A binder for this site on the VRR-NUC domain containing protein has to reconcile different kinds of chemistry: aromatic rings, charged arginines, a glycine-containing loop that offers mostly backbone, and an alanine-rich helix. The starting point is an 89-residue minibinder with three helices. All structures and binding effects here are predicted by a model, not observed in experiments.

Target sequence: MATLTDVVPTEHFEQREFVKWFRQTYHGVRIFAVPNGGARSIATAARLKAEGVCSGVPDLFIPAWKLWVEMKRQKGGVVSAEQKDWIAYLESVGYKTMVCKGAEDAKNKIMNLQQTS

Starting binder: MEALIQETFQIALEASDRQMERQNERYRRDGDPEDIFTEEKFRAMRQVLRDILQAAVNEVLRENAGSPDRDERLRELLDAIRRAARAAQ

In silico complex, binder last:
Amino acid sequence: MATLTDVVPTEHFEQREFVKWFRQTYHGVRIFAVPNGGARSIATAARLKAEGVCSGVPDLFIPAWKLWVEMKRQKGGVVSAEQKDWIAYLESVGYKTMVCKGAEDAKNKIMNLQQTS
Amino acid sequence: MEALIQETFQIALEASDRQMERQNERYRRDGDPEDIFTEEKFRAMRQVLRDILQAAVNEVLRENAGSPDRDERLRELLDAIRRAARAAQ
């Protein structure tokens, strides 16, 4: 067992591993990271009518599936009140969401979603 | 009022596009080609933003149905969107 598996990876590392796996597994289905600022800030202002509020919009979006993915570390990741609020809001406007604790959790949830027919 | 809504949406969509273009400059410079925003990704982000903005407008209209304050509440929303779009430059 490599010593690197004893360290809790960062959220960024998990996100990159998941995106790499997703692109290799679902050719032709787009996934992208939503930039900080821009649409996030505008969407937050429209919803809360307040500037400067920390955005809780999930980091990854899969347009063809209308699915938002929030990546957290395997351990110690916390879903903030702002994130919970945004997740509920996105679902209310017709999007799906998932919160994943690391890339492996995300892969499993995606595969389970694709197996339900 | 409809024209004001559509002008506000267009301003917001253009601000979002400019931010994505800036991010693309960084992706091209740093050599990460699969992350580059294609026209398809720009269109997807515009649609998401439009959906969210329309939902906000619809909520104001619904919450203020029949109220004499409806247009003022809507203008407040549109002003907040415009300010956020300017700040997102």
């Amino acid at each position: 067992m490599a010593t690197l598996t004893d360290v809790v990876p960062t959220e960024h590392f998990e996100q990159r591993e998941f995106v790499k796996w997703f692109r290799q597994t679902y050719h032709g289905v787009r996934i992208f990271a939503v930039p900080n600022g821009g649409a996030r800030s505008i969407a937050t202002a429209a919803r809360l009518k307040a500037e400067g509020v920390c955005s809780g919009v999930p980091d990854l979006f899969i347009p063809a599936w209308k699915l938002w993915v929030e990546m957290k570390r395997q351990k110690g990741g916390v879903v903030s009140a702002e994130q919970k609020d945004w997740i509920a809001y996105l679902e209310s406007v017709g999007y799906k969401t998932m919160v994943c604790k690391g890339a492996e959790d995300a892969k499993n949830k995606i595969m389970n979603l694709q197996q339900t027919s | 009022m409809e024209a004001l809504i559509q002008e506000t949406f267009q301003i917001a969509l253009e601000a979002s596009d400019r931010q994505m273009e800036r991010q693309n400059e960084r992706y091209r410079r740093d050599g990460d080609p699969e992350d580059i925003f294609t026209e398809e990704k720009f269109r997807a982000m515009r649609q998401v933003l439009r959906d969210i903005l329309q939902a906000a407008v619809n909520e104001v209209l619904r919450e203020n149905a029949g109220s004499p304050d409806r247009d003022e509440r809507l203008r407040e929303l549109l002003d907040a969107i415009r300010r956020a779009a300017r700040a997102a430059q």

Each round mutates the incumbent, the best design so far, and is judged against it. Target residues are labelled as such; all others are the binder's.

Round 1, L49F+A56S, is expected to reduce affinity sharply. In the incumbent, L49 nestles against target A39, I42 and A43, and A56 against target A46. The mutant cannot be placed reliably. The ring may be too bulky or the serine too polar for these nonpolar surfaces.

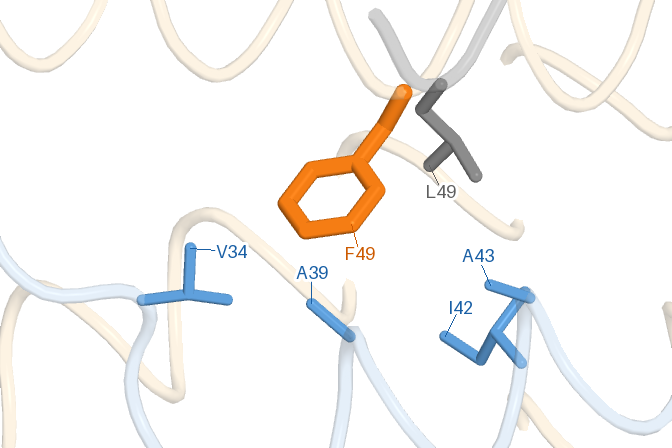
L49F is shown with the old side chain gray, the new one orange, and target V34, A39, I42 and A43 blue. The close-ups each come from a single predicted structure, whose polar contacts are dashed; only those that persist from model to model count as bonds in the text.

Round 2, D35N+A44I, is predicted to be harmful. I44 extends alanine's contact with target P63 to target F32 and F61, but neutral N35 gives up salt bridges to target R16 and R23. E34's backbone hydrogen bond to target R23 and F37's contact with target F32 also disappear. These losses plausibly outweigh the added packing.

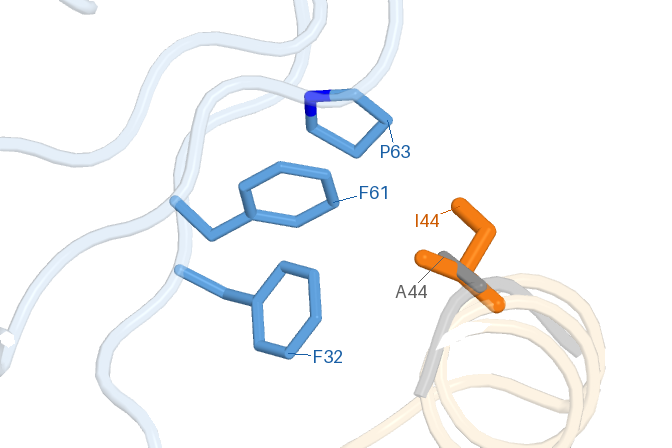
A44I is shown beside target F32, F61 and P63.

In round 3, M20R+L77V is expected to be a much weaker binder. M20 only grazes target P35, while L77 rests on target A46 and K49. No dependable binding mode emerges afterward, and either the added charge or the shorter side chain could be responsible.

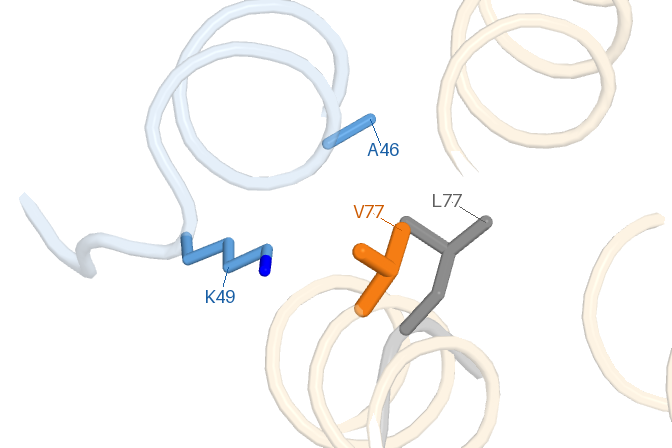
L77V appears with target A46 and K49.

Round 4 brings M20A+A55W, and the predicted effect is negative. Tryptophan lies against target Y89 and V93, which A55 hardly reaches, but position 20 loses its faint touch on target P35, and A85 leaves target I42. The added aromatic surface apparently does not compensate.

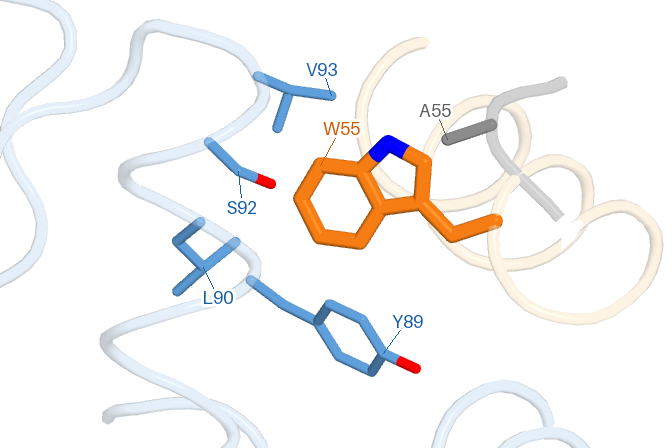
A55W is drawn with target Y89, L90, S92 and V93.

Round 5, A44M+M45T, is predicted to be very harmful. These helix 2 neighbors start with A44 on target P63 and M45 on target F32, V34 and A39. The mutant's placement is uncertain. Crowding at 44 or threonine's poor helix propensity at 45 might explain the result.

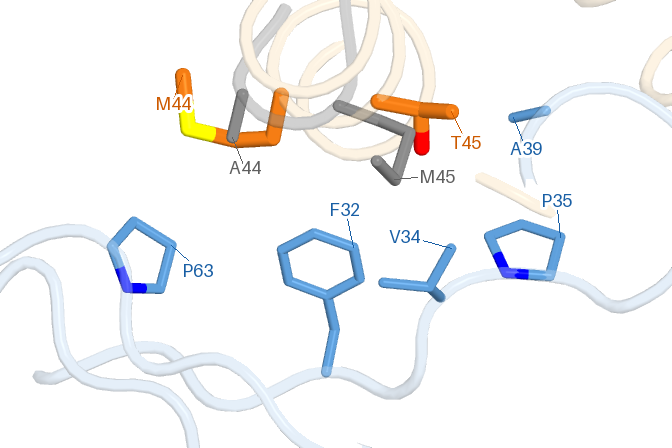
A44M+M45T is shown among target F32, V34, P35, A39 and P63.

In round 6, A44F+R83H is expected to reduce affinity. A ring replaces the methyl facing target P63, and histidine replaces the arginine paired with target E51. The new contacts cannot be trusted. Every larger residue tried at 44 has accompanied a setback, suggesting limited room, though none is tested alone.

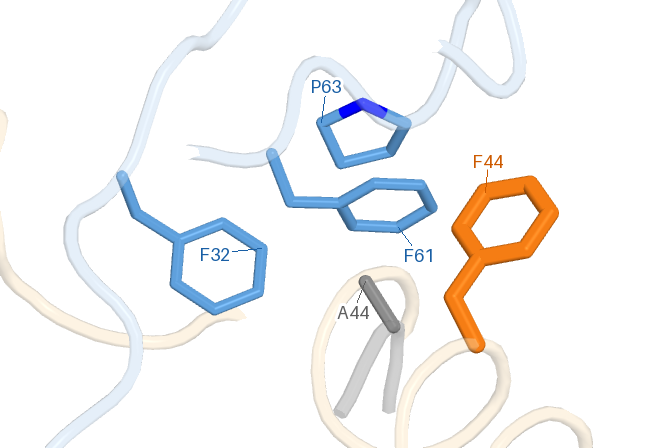
A44F appears beside target F32, F61 and P63.

For round 7, A15I+D51L, the predicted effect is strongly negative. A15 skims target I42 in the incumbent, and D51 hydrogen-bonds to target Y95. Leucine cannot make that bond and isoleucine needs more space, but without a reliable complex both explanations are tentative.

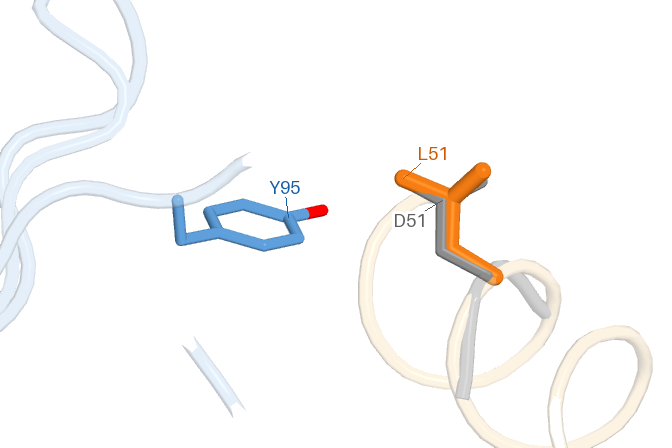
D51L is shown near target Y95, with the variant laid onto the incumbent's pose.

Round 8, S16N+A85V, is predicted to be harmless, without a clear gain. N16 keeps serine's contact with target A39 and adds a hydrogen bond to its backbone, while position 85 stays on target I42. M45 slips off target A39 and A56 off target A46, perhaps cancelling the benefit.

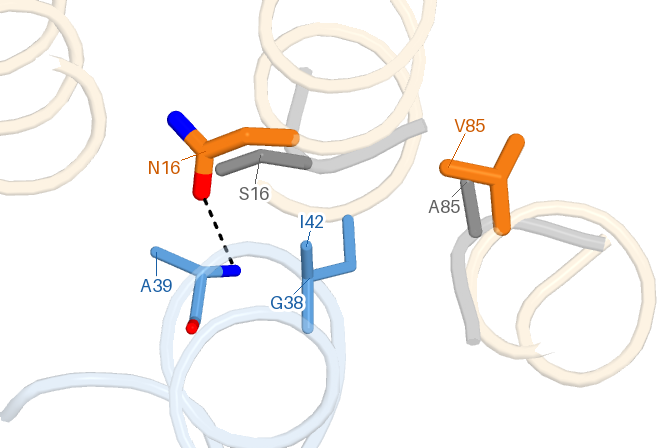
S16N+A85V is drawn with target G38, A39 and I42.

In round 9, E34Y+A88N is expected to leave affinity about the same. Y34 preserves the packing and backbone hydrogen bond to target R23, so glutamate's charge seems dispensable. Where A88 simply touches target G38, N88 hydrogen-bonds to that backbone and to target S41, with no evident net reward.

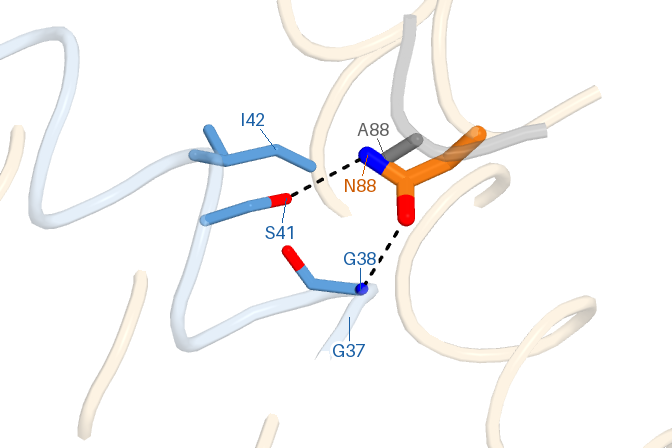
A88N is shown with target G37, G38, S41 and I42.

Round 10, Q19L+F37M, is expected to give a weaker binder. L19 lies along target G37 and G38 but cannot supply glutamine's hydrogen bond to the target N36 backbone. M37 retains phenylalanine's contact with target F32 and loses target P35. Either loss could matter.

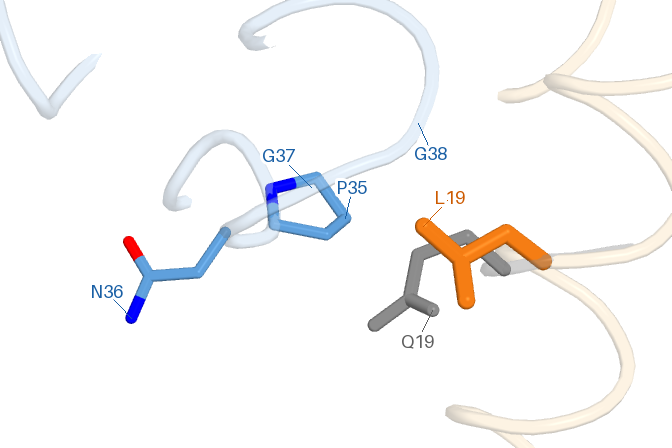
Q19L appears alongside target P35, N36, G37 and G38.

With R83Y+A85V in round 11, the predicted effect is neutral. Y83 abandons the salt bridge to target E51, and V85 stays on target I42. The bridge may be expendable, or offset as E59 meets target E51 and V60 meets target A50. The starting design is still the incumbent.

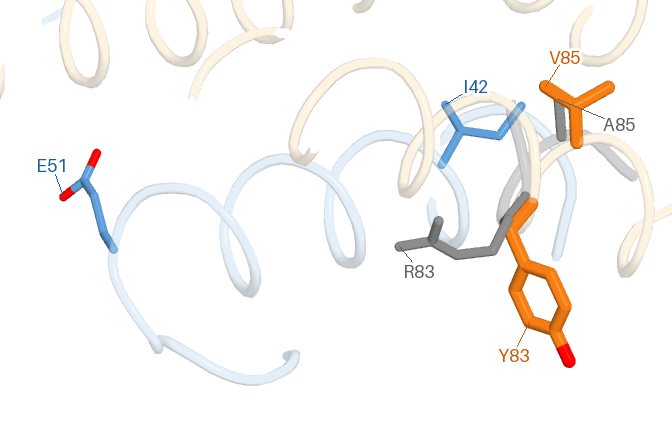
R83Y+A85V is shown with target I42 and E51.

Round 12, K41D+M45A, is expected to enhance affinity greatly. K41 holds a positive charge close to target R23, whereas D41 forms a salt bridge with target R30, taking over from E40. Both touch target F32. A45 also stays on target F32 but gives up methionine's reach to target V34 and A39. Meanwhile M20 settles onto target F32 and P35, and Q19 loses its hydrogen bond to target N36.

Turning repulsion into attraction is a plausible cause, and less bulk at 45 may let helix 1 reseat, but the contributions cannot be separated. Both mutations carry forward in the new incumbent.

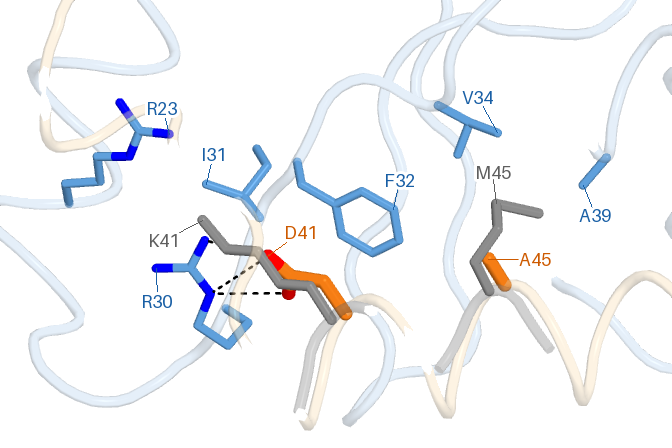
K41D+M45A is drawn among target R23, R30, I31, F32, V34 and A39.

Round 13, Q10R+E34D, is predicted to be harmless but no better, and is not kept. Neither residue at 10 engages the target consistently. D34 holds target R23 as glutamate does, which again fits an interaction that relies on backbone more than side-chain identity.

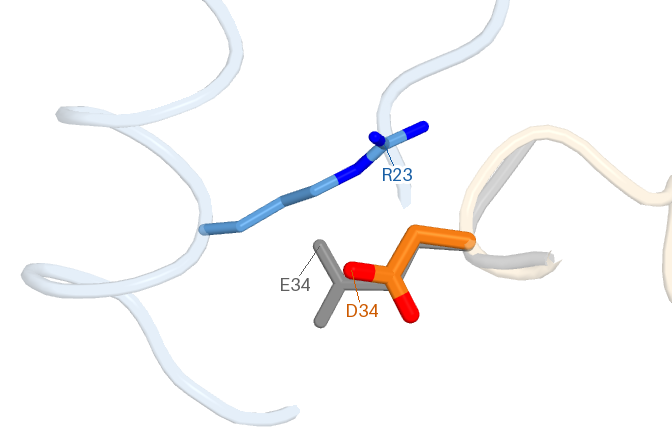
E34D is shown next to target R23.

In round 14, Q23F+V60M is expected to reduce affinity. F23 firms up a marginal contact with target P35, while position 60 loses its light touch on target K49. Q19 regains its hydrogen bond to target N36, but M20 leaves target F32. The ring may be displacing more useful packing.

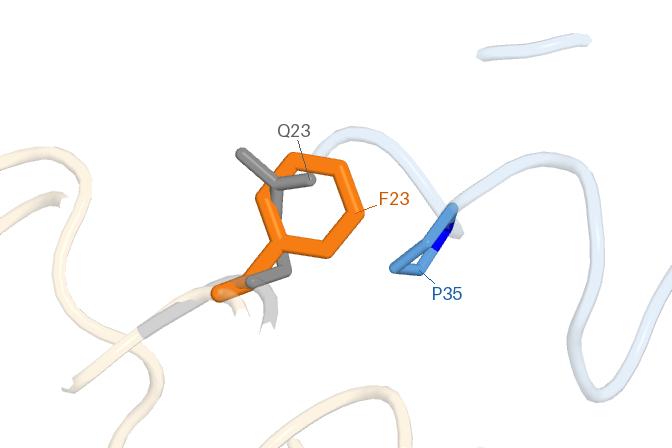
Q23F appears beside target P35.

Round 15, I36Q+A56M, is predicted to be harmful. Position 36 brushes target R30 either way, and M56 adds target R47 to alanine's contact with target A46. However, D32 loses its salt bridge to target R16 and E34 its hydrogen bond to target R23. Like charges also converge, E59 with target E51 and R83 with target K49, suggesting an unfavorable shift of the binder.

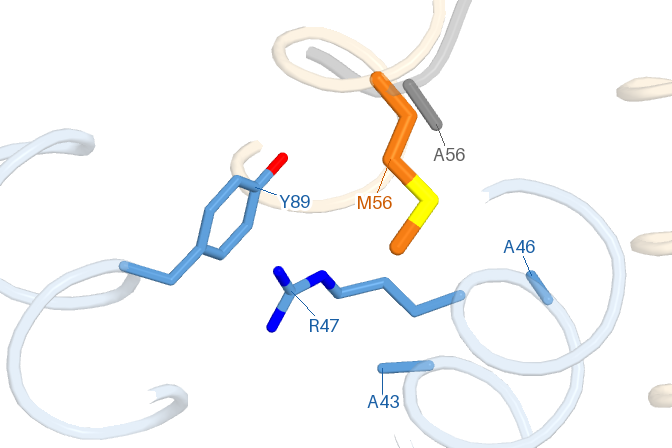
A56M is shown with target A43, A46, R47 and Y89.

Round 16, Q19N+V48A, is expected to enhance affinity. Q19 lies on target G37 and G38; the shorter N19 keeps the latter and hydrogen-bonds to the target N36 backbone. A48 retains valine's contacts with target F61 and Y95 while releasing target W68. The shorter amide may suit the loop, or alanine may ease the fit against the rings. The hydrogen bond alone is an incomplete explanation, since round 12 loses it and round 14 restores it. Both mutations are kept.

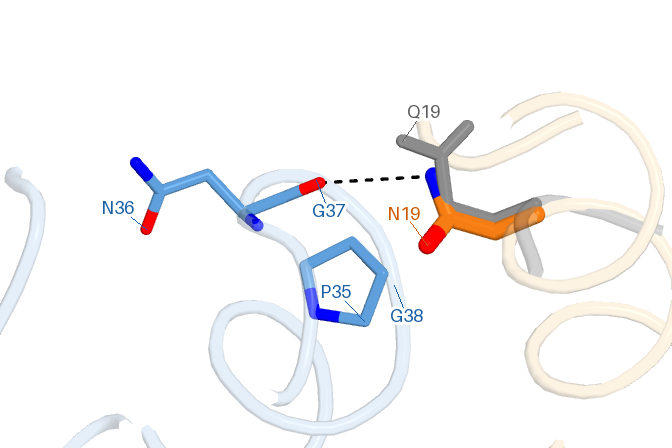
Q19N is drawn alongside target P35, N36, G37 and G38.

The best design overall is Q19N+K41D+M45A+V48A, which has a confidently modelled interface and is expected to be a much stronger binder than the start.

Final binder: MEALIQETFQIALEASDRNMERQNERYRRDGDPEDIFTEEDFRAARQALRDILQAAVNEVLRENAGSPDRDERLRELLDAIRRAARAAQ

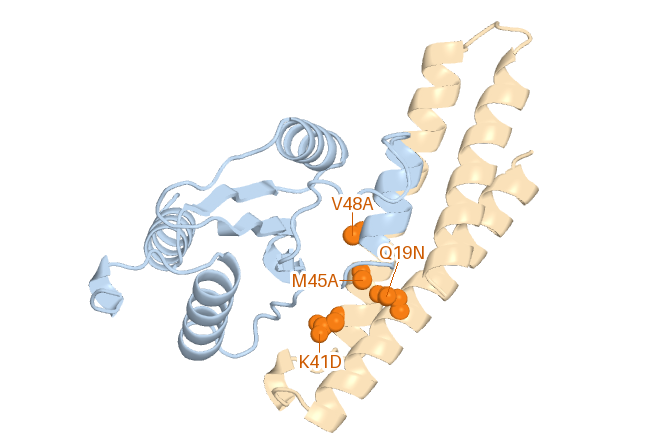
The whole final complex shows the target in pale blue and the binder in pale orange, with side chains that differ from the start as orange spheres.

The predictions favor acidic side chains facing the target's arginines: D32 and D35 at target R16, D35 at target R23, and D41 at target R30. They favor small residues where helix 2 crosses target F32, F61, P63 and Y95, with alanine at 44, 45 and 48. Larger nonpolar side chains flank these, M20 and F37 on target F32 and P35, and L49, I52 and L77 along the target's alanine-rich helix. A short amide at 19 suits the target's loop backbone, and D51 supplies a partner for target Y95.

Positions 10, 16, 34, 85 and 88 appear tolerant of the substitutions tried. The predictions argue against positive charge at 41, added bulk at 44 or 49, and stripping charge or polarity from 19, 35 or 51, although each of these lessons rests on paired mutations. Extra contacts alone do not improve predicted affinity here; matched charge and modest side-chain size appear to matter more.